# Shaping a minibinder for a plasmid stabilization protein

A helical tyrosine, flanked by a proline and several lysines, marked this site on a plasmid stabilization protein from the Parcubacteria group. All structures and binding effects described here were computed, not measured.

Target sequence: MSLDANWELSVDPKVYKELSKIPKDYADKIIGVIESLAFDPYAGDIEKIKDEQCVWRRRVGRYRIFYELYPDSKLVSVFHIEIRGSKTY

Starting minibinder: MFNFSREELEEMLSIARELKENGSIAEAISSNSGSMFRLRRAYIRLGYLVARLFDDDDDDDIDEEEFESFFREKEDDLIEVLEEMLREQ

Backbone model:
Amino acid sequence: MSLDANWELSVDPKVYKELSKIPKDYADKIIGVIESLAFDPYAGDIEKIKDEQCVWRRRVGRYRIFYELYPDSKLVSVFHIEIRGSKTY
Amino acid sequence: MFNFSREELEEMLSIARELKENGSIAEAISSNSGSMFRLRRAYIRLGYLVARLFDDDDDDDIDEEEFESFFREKEDDLIEVLEEMLREQ
Repeated sequence: MSLDANWELSVDPKVYKELSKIPKDYADKIIGVIESLAFDPYAGDIEKIKDEQCVWRRRVGRYRIFYELYPDSKLVSVFHIEIRGSKTY
Repeated sequence: MFNFSREELEEMLSIARELKENGSIAEAISSNSGSMFRLRRAYIRLGYLVARLFDDDDDDDIDEEEFESFFREKEDDLIEVLEEMLREQ
């Protein structure tokens, strides 16, 4: 068990704007999950994206958090939030 | 409305004041080794809050410099909102 964050966490500003369009209760939950990535980016309902070397997806309800993992430098870079079933391209 | 505890709000307010006095958000995050977890958590929540409350633009194409400038433009308003949220606890 680690009480200290071991990973550097970076959040693309686009993500803050995406979160601002999500209902507050869900956004609060997603923020908590994003923060937890600094402690363990491999926890939870995650999937490594096929055909991408560094990209992972973590499911939180009907939302998906996309982030890049760089284990050698201990960096997690969150770059996108997606709602399941959205028609937005 | 927001599901921040009193302790979380106090930490957010403390960090918001520190960021206002001592430099850019990106610089504080990248150079603050002594309190990285505390600053990282508060910064994510502050970035989300400022976007939720003051950003009405649908355009997700924003870079770090633009978001930091926006954050600094709204930092006094953000502090005021945090103080009010604490009063209502």

The binder laid its third helix near that tyrosine, target Y16, and an acidic loop against target K17 and K21. Each mutant was compared with the best binder so far, called the working design.

## G47L and Y48F

With G47L and Y48F, the complex was predicted to be far less stable. No reliable pose emerged. In helix 3, binder G47 had grazed target Y16, while Y48 had rested on target L19, A27 and I31. Leucine may have crowded the interface, or the tyrosine hydroxyl may have mattered.

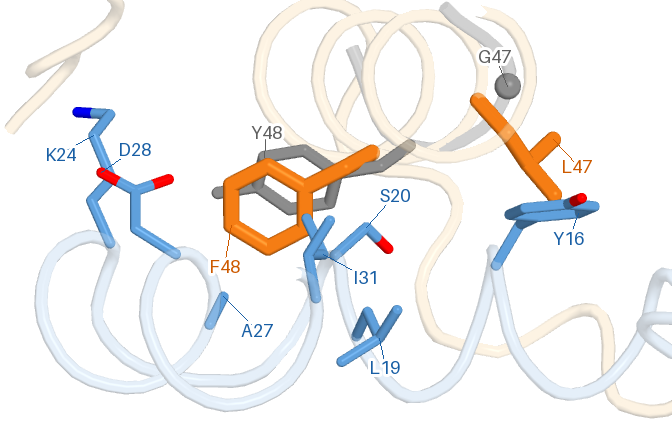
G47L and Y48F overlaid on the earlier pose near Y16, L19, A27 and I31, with old side chains gray, new ones orange and target residues blue. Each close-up shows one of several predicted models, with close polar atoms joined by dashes; the description keeps to bonds found in a majority of the models.

## D55S and D63A

Once D55S and D63A were made, the modelled interaction was severely undermined. The mutant could not be placed with confidence. Both mutations removed loop charges, but binder D55 had formed a salt bridge with target K17, whereas D63 had only brushed target P13.

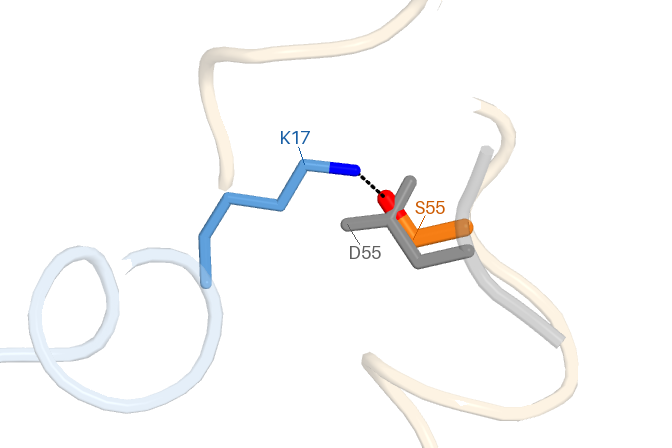
D55S beside target K17.

## R41M and D63T

When R41M and D63T were introduced, predicted binding improved, and this became the working design. In helix 3, methionine lay against target E35 as arginine had, suggesting that packing there needed no positive charge. Binder T63 still only skimmed target P13, and binder F37 gained contact with target N6.

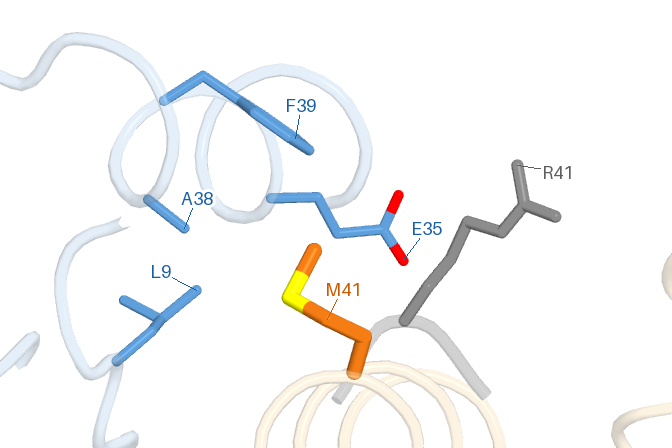
R41M near target L9, E35, A38 and F39.

## D57A and F67E

With D57A and F67E, the complex was expected to be less stable. Binder position 57 had made only glancing contacts. In helix 4, glutamate still reached target P13 and Y16, but a carboxylate probably suited those rings less well than phenylalanine. Helix 3 also lost packing against target N6 and E8.

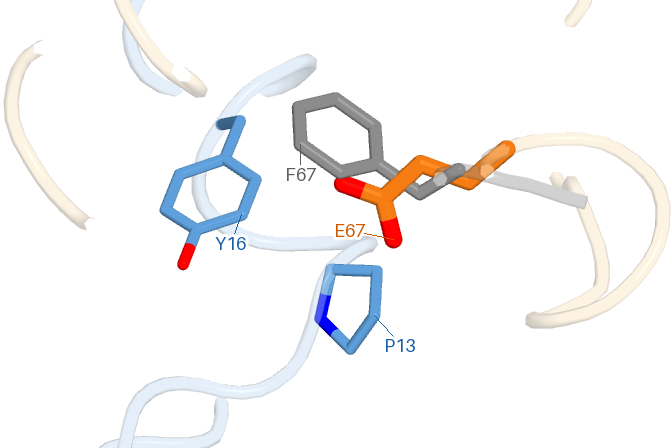
F67E against target P13 and Y16.

## R52L, D60I, E64D and F67L

Once R52L, D60I, E64D and F67L were made, the predicted interaction was greatly weakened. No dependable pose remained. Leucine could not reproduce the hydrogen bonds from binder R52 to the target backbone at L19, S20 and I22. The mutant also shrank both helix 4 side chains covering target P13 and replaced a loop aspartate beside target K14, so the cause was unresolved.

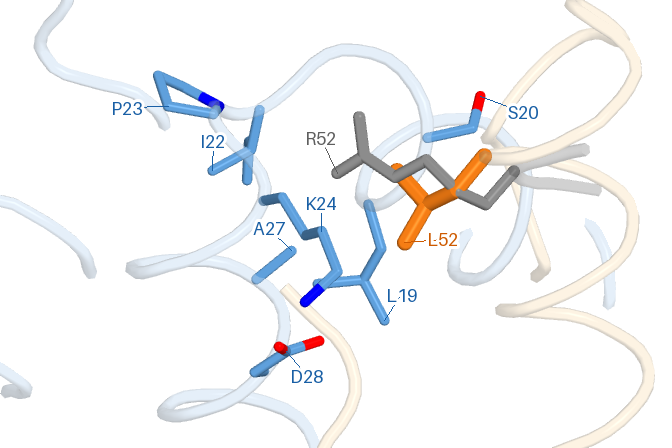
R52L overlaid on the earlier pose near target L19, S20, I22 and K24.

## R45K and I62E

When R45K and I62E were introduced, computed binding declined sharply. Binder K45 packed on target I31 without arginine's salt bridge to target E35. In the loop, I62 had covered target P13 and K17, but glutamate merely grazed P13 and K14, and binder D59 lost its backbone hydrogen bond to K17. A hydrophobic side chain may have held this loop in place.

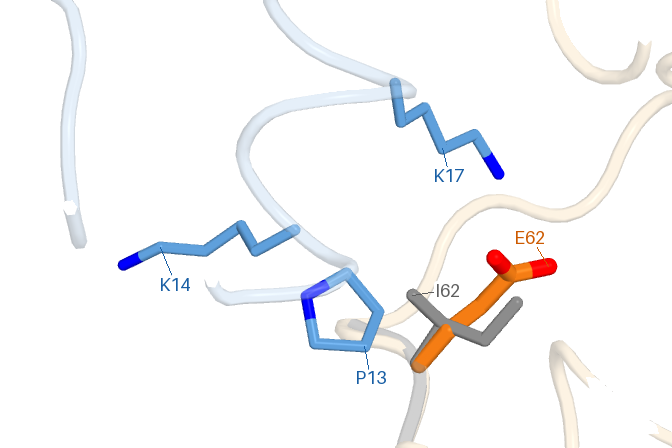
I62E near target P13, K14 and K17.

## F2V and M41K

With F2V and M41K, the modelled complex was much less stable. Near the binder's N terminus, valine still met target K24, and binder K41 packed on target E35 without forming a salt bridge. Contacts with target N6 and K17 were lost elsewhere, but these modest shifts did not explain so large a decline.

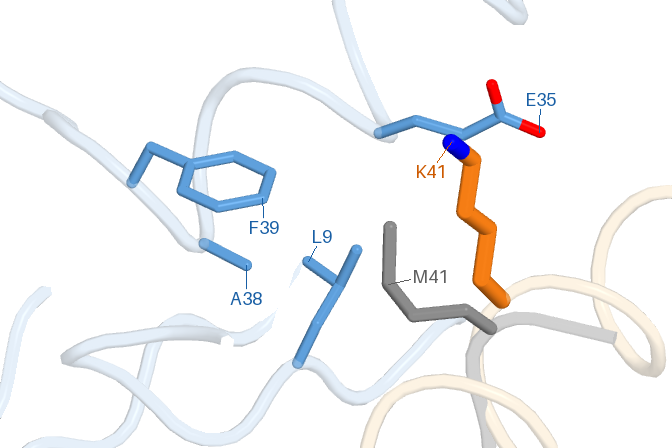
M41K near target L9, E35 and F39.

## F37H and D59E

Once F37H and D59E were made, the predicted interaction was strengthened, and both were kept. In helix 3, histidine preserved contact with target F39 and exchanged target N6 and A38 for A5. Its smaller, more polar ring perhaps suited this edge of the site. Binder E59 retained the backbone hydrogen bond to target K17.

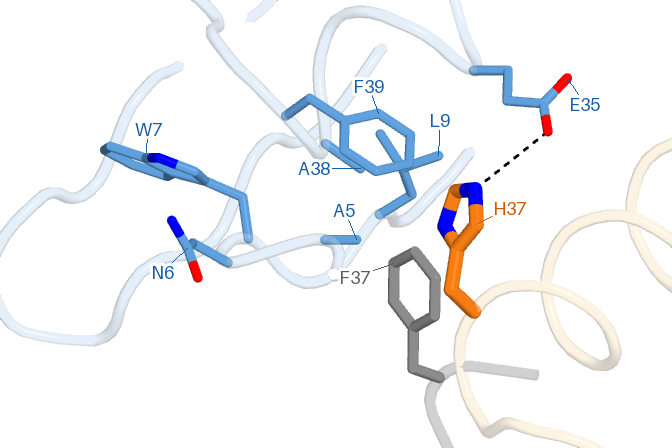
F37H near target A5, N6, A38 and F39.

## M36K, G47A, D58E and E80A

When M36K, G47A, D58E and E80A were introduced, modelled binding improved, giving a new working design. Binder A47 now packed on target Y16, as did binder Y43. Alanine favors helices and may have filled a gap too small for leucine, although its contribution was not isolated. Binder E58 kept the backbone hydrogen bond to target K21, while K36 and A80 made no lasting contact.

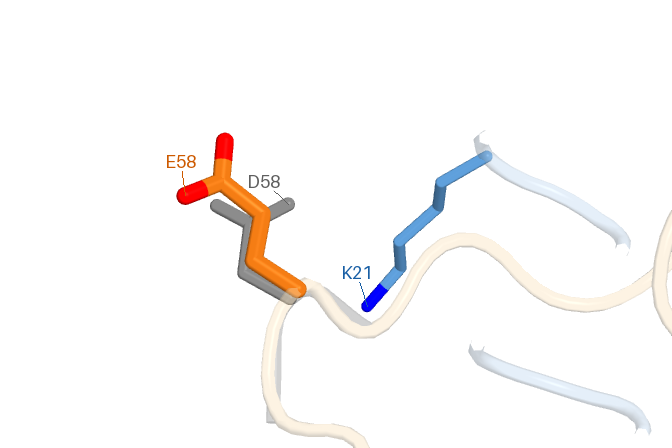
D58E beside target K21.

## F2Y, A47K, E58R and D60E

With F2Y, A47K, E58R and D60E, the complex was predicted to be far less stable. Its pose became uncertain. Lysine may have been too large against target Y16, and arginine brought positive charge toward target K21. The milder changes affected binder F2, on target K24, and D60, which had paired with K21.

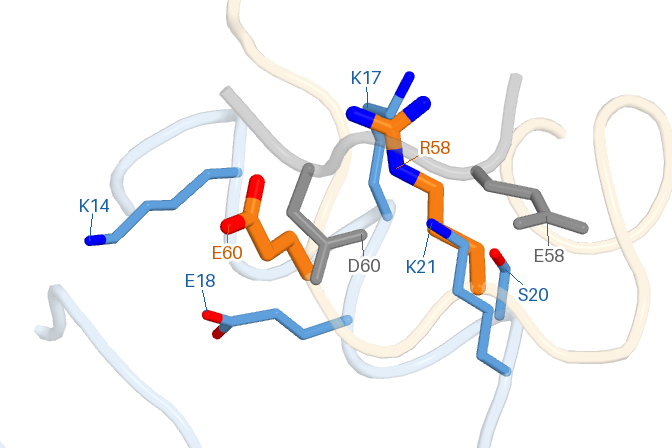
E58R and D60E overlaid on the earlier pose near target K17, E18 and K21.

## E64L and F67R

Once E64L and F67R were made, the computed interaction was badly undermined. Binder L64 lost hold of target P13. R67 still reached target P13 and Y16, but binder Y43 no longer packed on Y16. As with glutamate earlier, a charged residue at 67 seemed a poor substitute for the aromatic ring.

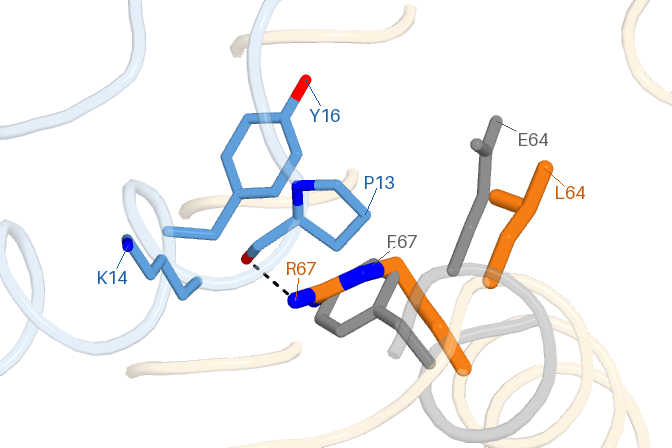
E64L and F67R near target P13, K14 and Y16.

## R52Y and D55M

When R52Y and D55M were introduced, predicted binding held roughly steady, and neither was retained. Tyrosine gave up arginine's hydrogen bonds to the target backbone but still covered target S20 and K24, and binder Y48 gained contact with S20. Methionine packed on target K17 without a salt bridge. Neither polar interaction appeared indispensable.

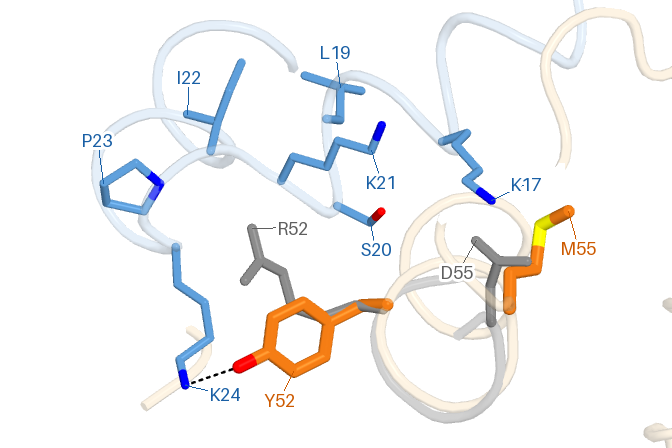
R52Y and D55M near target K17, S20 and K24.

## M1D, L39V, R52Y and E64Q

With M1D, L39V, R52Y and E64Q, the complex was expected to be more stable, and all four were carried forward. Binder Y52 again covered target S20 and K24, this time with D55 intact, and Y48 again reached S20. Glutamine preserved packing on target P13. Binder D1 only brushed K24 and V39 made no steady contact. No single mutation could be credited.

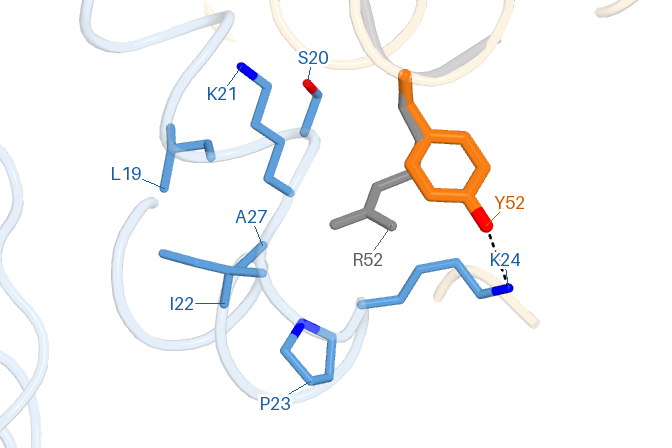
R52Y near target L19, S20 and K24.

## A28V and D60G

Once A28V and D60G were made, the modelled interaction was essentially preserved, and the working design stayed unchanged. Binder position 28, in helix 2, had no steady target contact. Glycine removed both a salt bridge to target K21 and a close approach to negatively charged target E18, effects that may have cancelled.

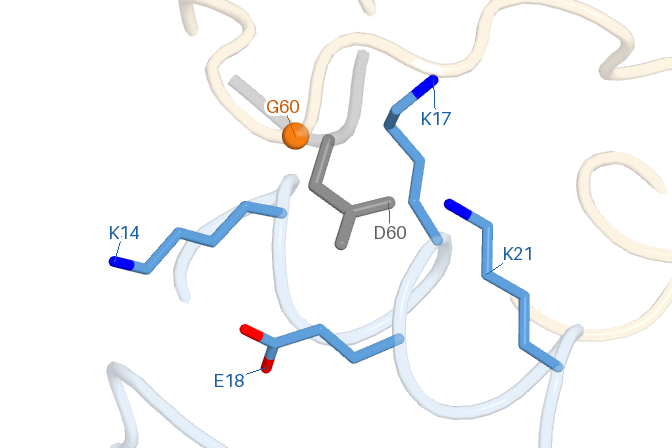
D60G near target K17, E18 and K21.

## I44V and R45K

When I44V and R45K were introduced, computed binding changed little, and the pair was set aside. Binder V44 kept target Y16 but lost V11. K45 again lacked the salt bridge to target E35, while binder H37 gained a hydrogen bond to that residue's backbone. Lysine's tolerance here pointed toward I62E as the likelier cause of the earlier decline.

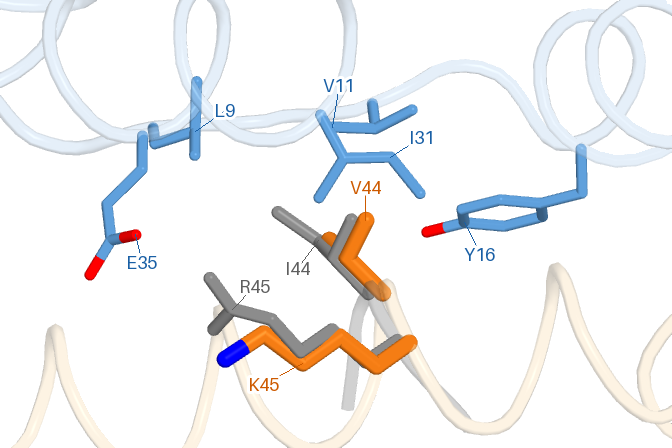
I44V and R45K near target V11, Y16, I31 and E35.

## H37Q, R45H, Y52E and D60Q

With H37Q, R45H, Y52E and D60Q, the predicted complex was far less stable. No trustworthy pose was found. The mutations removed the binder's ring on target F39, its broad side chain over target S20 and K24, and the charges that paired with target E35 and K21. The losses may have accumulated.

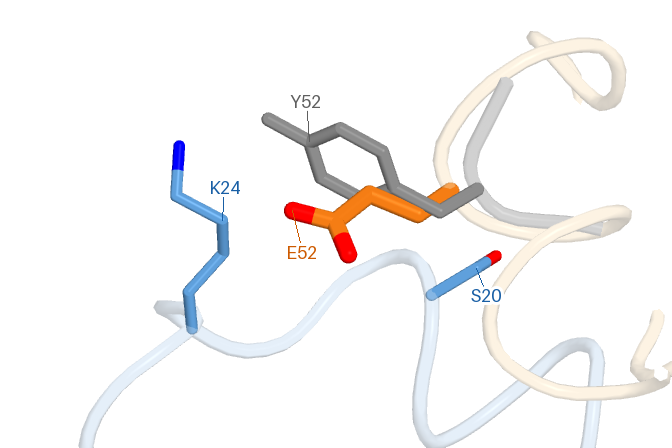
Y52E overlaid on the earlier pose near target S20 and K24.

## S35Y and Y43K

Once S35Y and Y43K were made, the modelled interaction was greatly weakened. Binder S35, in a loop, had only grazed target D4, and tyrosine found no steady partner. Binder K43 lost the packing on target Y16, plausibly the greater cost. A new salt bridge from binder D1 to target K24 did not compensate.

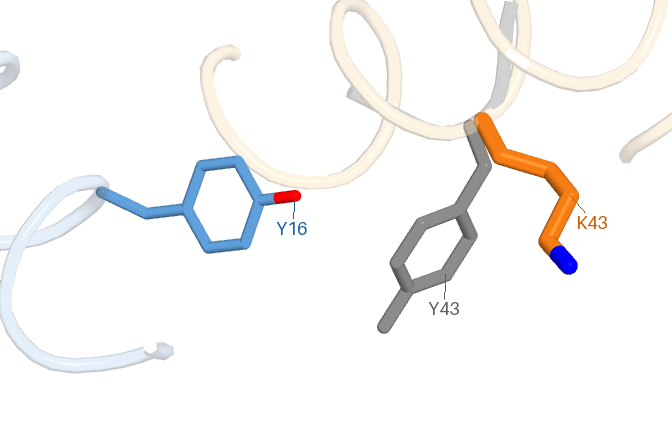
Y43K beside target Y16.

## The final design

The best design carried R41M, D63T, F37H, D59E, M36K, G47A, D58E, E80A, M1D, L39V, R52Y and E64Q. It was predicted to bind far better than the starting binder, with a confidently modelled interface in which binder K36 and R40 also formed salt bridges with target E8.

Final sequence: DFNFSREELEEMLSIARELKENGSIAEAISSNSGSKHRVRMAYIRLAYLVAYLFDDDEEDDITQEEFESFFREKEDDLIAVLEEMLREQ

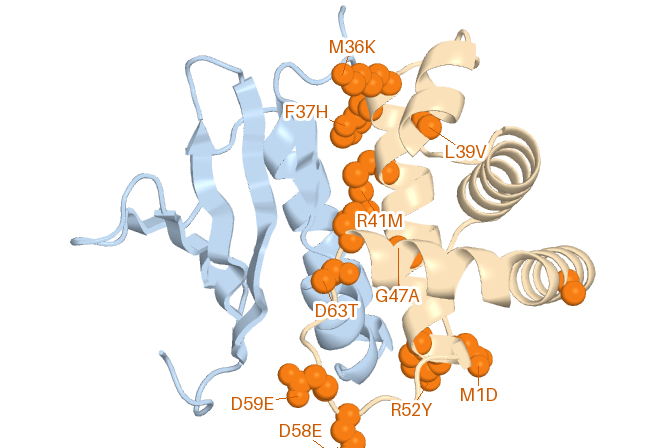
The final complex, with the target pale blue, the binder pale orange and changed side chains as orange spheres.

## What the target wanted

The predictions favored uncharged packing around target Y16 and P13: aromatic rings at binder positions 43 and 67, a small alanine at 47, and branched hydrophobic residues at 44 and 62. Binder Y48 covered target L19, A27 and I31, while tyrosine or arginine at 52 covered S20 and K24. Histidine at 37, methionine at 41 and glutamine at 64 suited the margins.

They also favored an acidic loop facing target K17 and K21, although the individual salt bridges from binder positions 45, 55 and 60 could each be lost in some mutant without a predicted penalty. Because mutations always came in groups, the warnings were inferences: avoid bulk at 47, charge at 43, 62 or 67, and positive residues facing the target's lysines.